Mutations in a minibinder against bacterial fructose-bisphosphate aldolase

Target, bacterial fructose-bisphosphate aldolase: MTSKSPQCNYAPMSHPATDHPVLFIDADAPLSDLHACASERLSAVLKYLDLMACIHLPDHAEQDINIVTTTARILVQDVRDVFRVIERRRVAIT

Starting binder: DSFAEKLAEFFRKNPDYEDEAEALYFAAAFKIAELEKEKDDSDSKKERLEYLKSLASALEPFVPDSDEVIEYAKELVKEKQ

This is the structural model for those sequences.
């Protein structure tokens, strides 16, 4: 990670594992890039779930299910964090 | 057991995983809202909607604010397009 400029507008991402944010969103990025970033991650989650729906899991697959749900949460949190930035910019303009 | 049923069983046994259930529910709700706005009426769309609605239905009992999640997802889809 590198600091680009003290004037950059960075919004913190969700950080449930830490007391302080570590990852940030460039809140001044083009809206099209913010949408693409969110869409890419959401598409990945849905494709991942599609794959898991096609795989036969044994009855004692609780650890495998935990891996799936945790991975999906991390990606969806990213998506929602990006959408939160988009939404704040829209409200600020109106 | 279907994947949706396995997810429901997991969340029933692990009530502390509300954030994970909400995340999955949001992803399903978002895609449902997105597909429902598309004018495509193909059989593949109908099959995908049926799957996603089944998944959302299985997750709903574990998402305390599910109505808010659905409405947020619908708002995001509307504003995206």
């Amino acid at each position: 990670m590198t600091s680009k400029s003290p004037q950059c507008n960075y919004a913190p991402m969700s950080h449930p594992a830490t007391d302080h944010p570590v990852l940030f969103i460039d809140a001044d990025a083009p809206l099209s890039d913010l949408h693409a970033c969110a869409s890419e991650r959401l598409s990945a989650v849905l494709k991942y779930l599609d794959l898991m729906a096609c795989i036969h899991l044994p009855d004692h697959a609780e650890q495998d299910i935990n891996i799936v749900t945790t991975t999906a949460r991390i990606l969806v949190q990213d998506v929602r964090d990006v959408f939160r930035v988009i939404e704040r910019r829209r409200v600020a303009i109106t | 057991d279907s994947f949706a049923e396995k997810l429901a069983e997991f969340f029933r046994k692990n009530p502390d995983y509300e954030d994970e259930a909400e995340a999955l529910y949001f992803a399903a709700a978002f895609k449902i809202a997105e597909l429902e706005k598309e004018k495509d009426d193909s059989d593949s769309k109908k099959e995908r909607l049926e799957y996603l609605k089944s998944l959302a239905s299985a997750l709903e009992p574990f998402v305390p604010d599910s109505d808010e999640v659905i409405e947020y997802a619908k708002e995001l889809v509307k504003e995206k397009q």

The structures and binding outcomes described here all come from computation, with no experimental measurement.

1. E20D is predicted to boost binding. In binder helix 2, E20 lies against target T69 and R73 and forms a salt bridge with R73. The shorter aspartate retains these contacts and adds hydrogen bonds to T69 and the backbone of T70, which probably explains the gain. This variant becomes the working design.

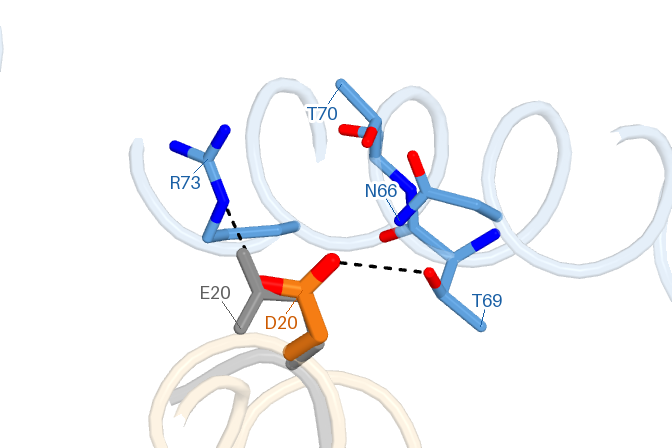
E20D beside target N66, T69, T70 and R73, with the old side chain in gray, the new one in orange and target residues in blue. Dashes in these pictures mark polar contacts in a single prediction; the description keeps to bonds found in a majority of the models.

2. L7Y/E22D/F30A is expected to hurt binding badly. In helix 1, the tyrosine presses against target I65, V68 and T69, where leucine made little contact, and binder D22 preserves the salt bridge to target R80. A30 gives up the phenylalanine's packing against target L42 and F83, while binder F3 loses target L49 and A53. Lost hydrophobic contact is a plausible cause, but no single mutation can be blamed.

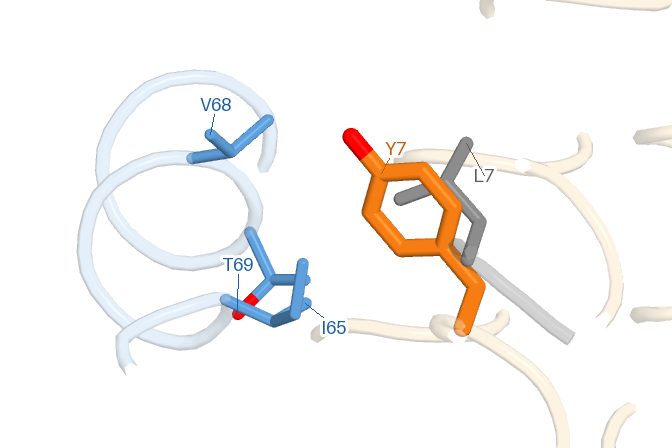
L7Y with target I65, V68 and T69.

3. With Y17V/A23D/K80R, the modelled interaction gets much weaker. Binder positions 17, in a loop, and 80, in helix 4, hardly engage the target before or after. D23 gains a salt bridge to target R80 but loses the alanine's packing on R73, and neighboring binder residues D20 and L24 lose contacts with target T70 and T69, respectively. A charged group may fit poorly beside target V76, although it is not tested alone.

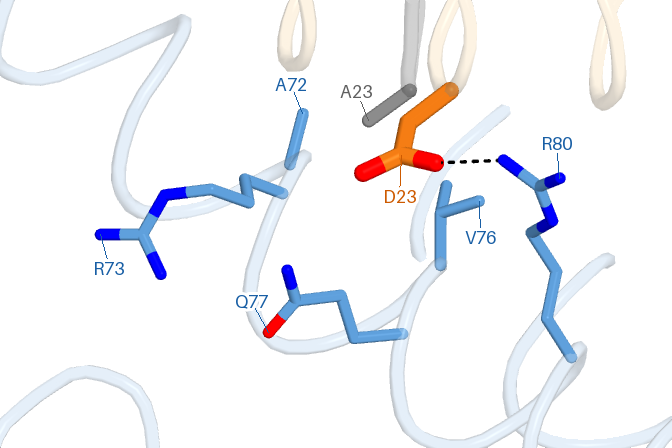
A23D with target A72, R73, V76, Q77 and R80.

4. F10M is predicted to diminish binding sharply. From helix 1, F10 covers target E62, I65, N66 and T69, whereas methionine reaches only I65 and T69. A broad, rigid ring seems to suit this partly polar surface better than a flexible chain, and a new hydrogen bond from binder Y17 to target N66 does not compensate.

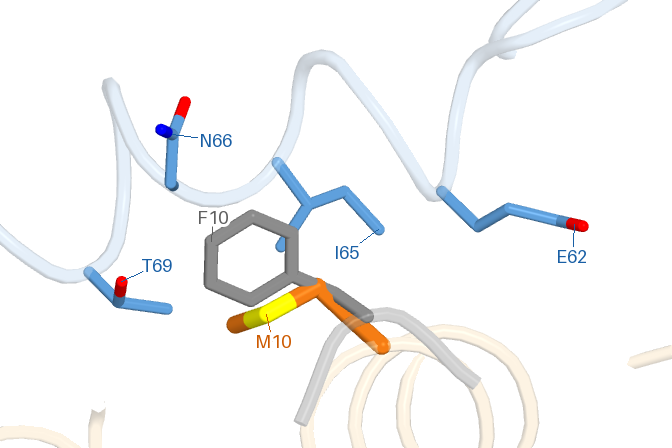
F10M with target E62, I65, N66 and T69.

5. E79A leaves predicted binding about the same. In helix 4, the glutamate forms a salt bridge with target R90 but also lies near the like-charged target E87. Alanine removes both interactions and hydrogen-bonds to R90 through its backbone, so the lost attraction and relieved repulsion may cancel. The working design keeps E79.

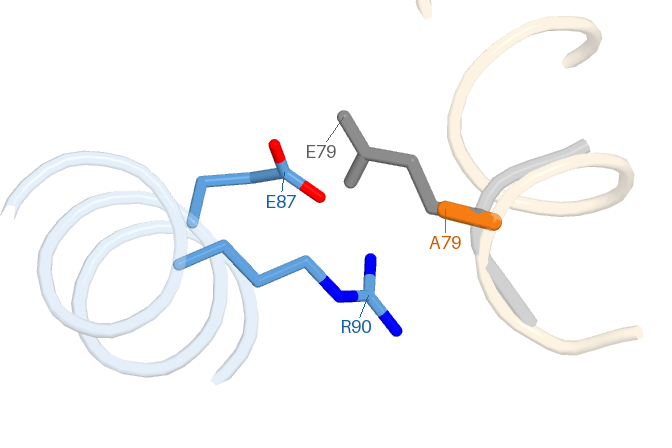
E79A with target E87 and R90.

6. L24M is expected neither to help nor to hurt appreciably. Leucine in helix 2 rests on target L49, T69 and A72, and methionine holds the first two. This site appears to tolerate some change in hydrophobic shape. The mutation is not carried forward.

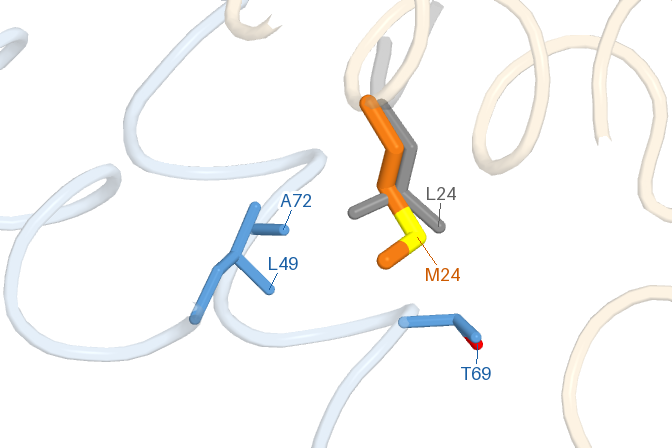
L24M with target L49, T69 and A72.

7. For D20T, predicted binding falls steeply. No reliable bound arrangement emerges, so the new contacts are unknown. Threonine cannot reproduce the salt bridge to target R73 that both aspartate and glutamate make, which suggests that the negative charge matters here.

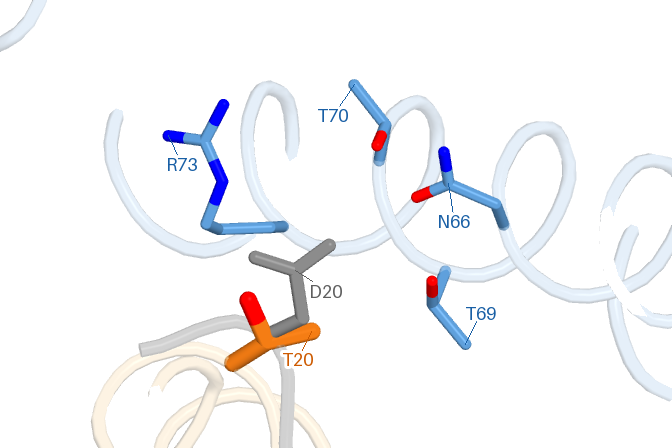
D20T with target N66, T69, T70 and R73.

8. K13Q/F26L/L55A is expected to hurt greatly, and the binder can no longer be placed with confidence. Binder K13 and L55 only graze target E62 and L49, respectively, whereas F26 in helix 2 lies across target V76, R80 and F83. Losing that ring may be costly, but shrinking L55 could also destabilize the binder's own fold, and the effects cannot be separated.

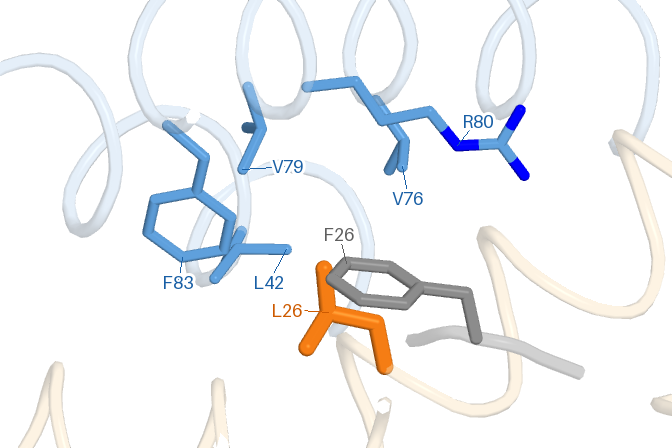
F26L with target L42, V76, V79, R80 and F83.

9. The variant F3V/K31W/K80N is predicted to diminish binding. In helix 1, valine keeps target M52 and A53 but falls short of L49 and V68, which F3 also reaches. W31 in helix 2 extends the lysine's contact with target L46 to L42 and S43, adding a hydrogen bond to the L42 backbone, while binder N80 makes no lasting contact. The poorer coverage at position 3 may outweigh the added contacts, though the mutations are not tested separately.

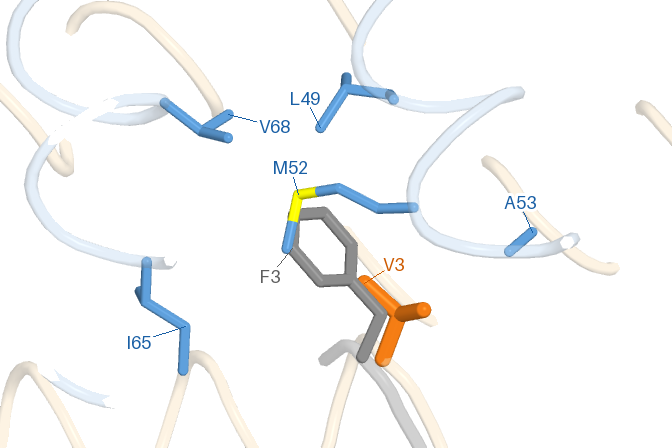
F3V with target L49, M52, A53, I65 and V68.

10. F11S makes the modelled interaction far weaker. F11 in helix 1 leans on target T69, while serine has no steady partner, and binder D20 loses its hydrogen bond to the target T70 backbone. The effect is large for so small a footprint, so the ring may also brace the binder's helices around T69.

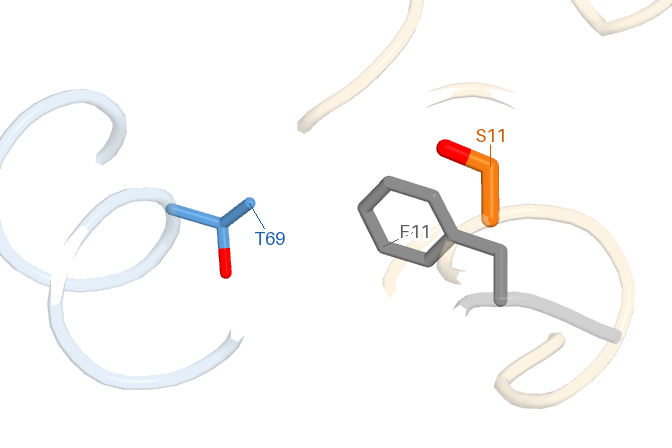
F11S with target T69.

11. A23Y is expected to hurt binding substantially. Tyrosine retains the alanine's contacts with target R73 and V76, reaches Q77 and R80, and hydrogen-bonds to Q77. However, binder D20 loses its hold on target T69 and T70. The bulky ring probably keeps helix 2 from seating closely, at a cost that its extra contacts do not repay.

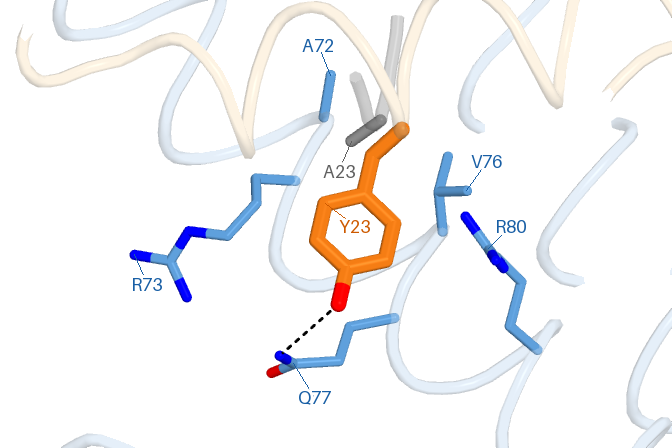
A23Y with target A72, R73, V76, Q77 and R80.

12. K6R has little effect on predicted binding. In helix 1, either side chain lies against L57 in a target loop and hydrogen-bonds to its backbone. Arginine trades the lysine's salt bridge to target D59 for a hydrogen bond to the P58 backbone, apparently an even exchange. K6 stays in the working design.

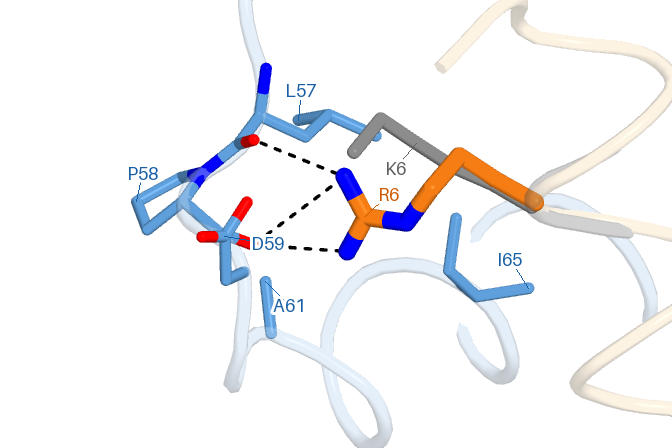
K6R with target L57, P58, D59, A61 and I65.

13. Under Y17L/F26Y/E79H, the modelled interaction gets weaker. Binder position 17 still only brushes target N66. Y26 keeps target V76 and R80 but loses F83, and H79 replaces the salt bridge to target R90 with a hydrogen bond. Since E79A is tolerated, the lost bridge is an unlikely sole cause. The added hydroxyl at position 26 may suit its largely nonpolar surroundings poorly, but this is not isolated.

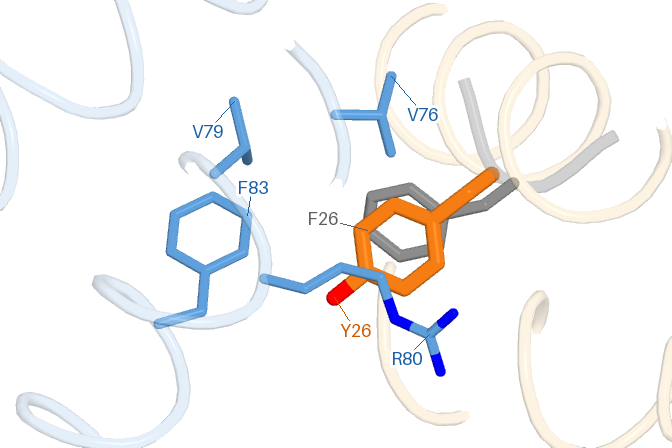
F26Y with target V76, V79, R80 and F83.

14. F11T is predicted to diminish binding severely, with no dependable model of the complex. Like serine, threonine is much smaller and more polar than the phenylalanine that meets target T69. Together, the two variants suggest a need for nonpolar bulk at this position.

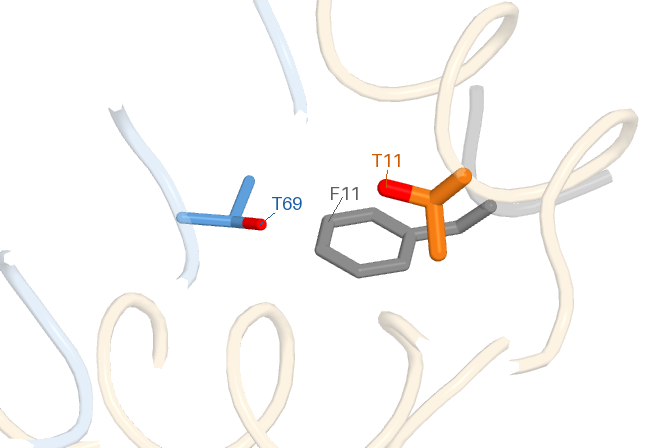
F11T with target T69, with the variant superimposed on the earlier design's pose.

15. Y72E is expected to help. The tyrosine in helix 4 lies against target E87, whereas glutamate forms a salt bridge with target R80 and packs against F83. Binder E75 and E79 also settle onto F83, although binder F26 leaves it and binder F10 and N14 lose target E62. Pairing a second acid with R80, alongside binder E22, plausibly drives the gain. The mutation joins the working design.

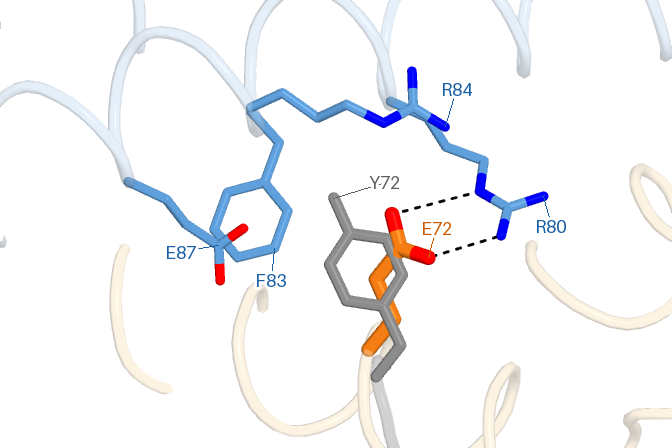
Y72E with target R80, F83, R84 and E87.

16. With D20E/L24I/K80L, the modelled interaction gets stronger. E20 gives up the hydrogen bonds to target T69 and T70 but keeps the R73 salt bridge, and I24 holds target T69 and A72 while releasing L49. L80 packs against target H35, which lysine scarcely reached. Binder E79 gains a hydrogen bond to H35, and binder F10 and N14 recover target E62. Because aspartate was earlier preferred at position 20, the benefit may come from the other mutations, perhaps through closer seating of helix 4, but neither is isolated. All three enter the working design.

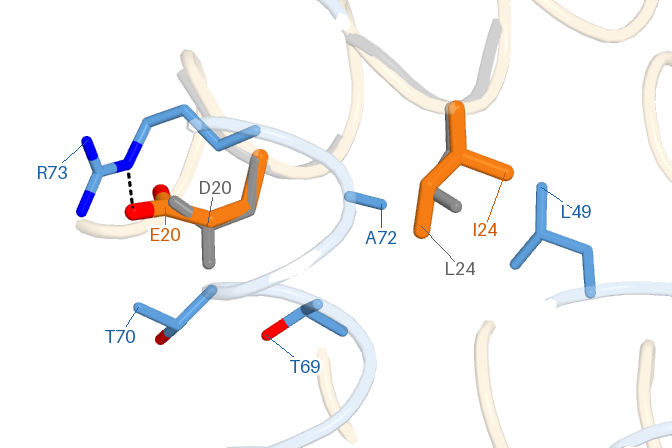
D20E and L24I with target L49, T69, T70, A72 and R73.

17. L76K leaves the modelled interaction essentially unchanged. Both side chains pack against target F83 from helix 4, lysine presumably through its hydrocarbon stem. Binder L80 gains contact with target S39 and F83 as binder E72 and E75 lose F83, so packing seems merely redistributed. L76 is retained.

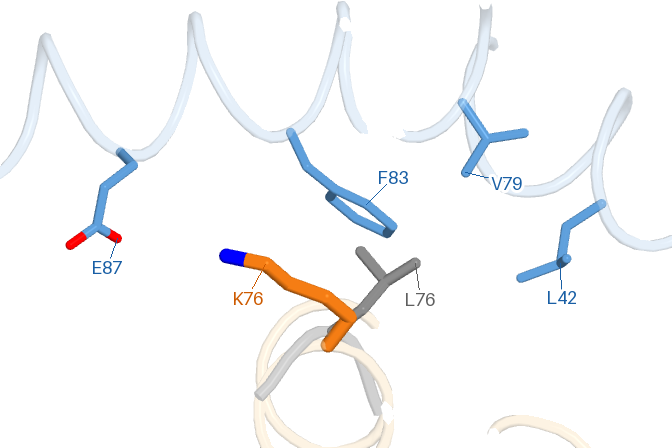
L76K with target L42, V79, F83 and E87.

18. L7F/F10L/A27S is expected to hurt. F7 gains packing on target I65, V68 and T69, but L10 loses N66 and T69, and S27 in helix 2 remains only lightly in touch with the target. Binder F3 also loses target L49 and V68. As with L7Y, a ring at position 7 may crowd F3, and the reduced coverage at position 10 echoes F10M, although the individual contributions are unresolved.

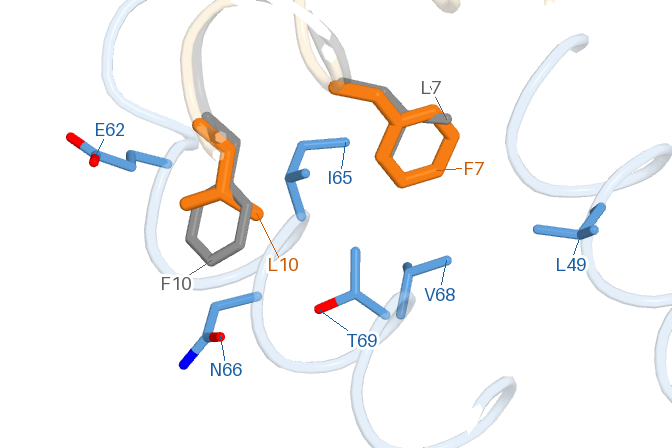
F10L and L7F with target L49, E62, I65, N66, V68 and T69.

The best design overall comes from variant 16 and carries L24I/Y72E/K80L relative to the start, with position 20 back at glutamate. It has a confidently modelled interface and is predicted to bind much more strongly than the starting binder.

Final binder: DSFAEKLAEFFRKNPDYEDEAEAIYFAAAFKIAELEKEKDDSDSKKERLEYLKSLASALEPFVPDSDEVIEEAKELVKELQ

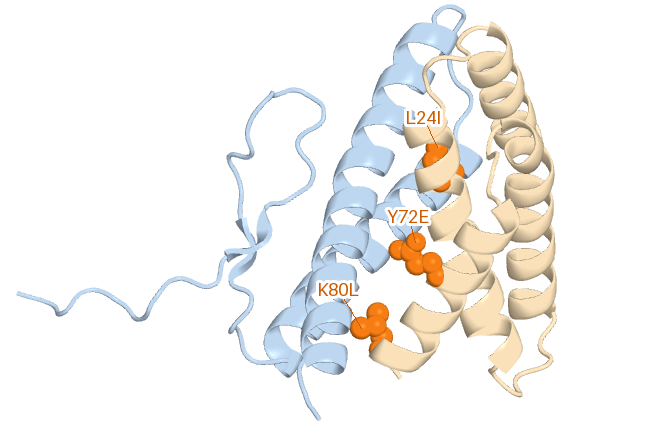
The final complex, with the target in pale blue, the binder in pale orange and side chains that differ from the start as orange spheres.

Against this target, the predictions favor aromatic packing from helix 1 and acidic side chains facing the target's arginines. The clearest preferences are for phenylalanine at binder positions 10 and 11, covering the target surface from E62 to T69, and for aspartate or glutamate at position 20, opposite target R73. Glutamate at position 72 is favored beside target R80, and a small alanine at position 23 against target R73 and V76.

Evidence from combined mutations also supports keeping binder F3 over target L49, M52, A53 and V68, F26 over V76 and R80, and F30 on L42, and placing leucine at position 80 against target H35. Binder position 24 accepts several medium-sized hydrophobic side chains, and positions 6, 76 and 79 each tolerate a substitution.

The predictions disfavor shrinking the interface phenylalanines, removing the charge at position 20 and adding bulk at position 23. Less certainly, they also disfavor a charge at position 23 or a ring at position 7. Extra contacts appear to offer little when they displace those that neighboring residues already make.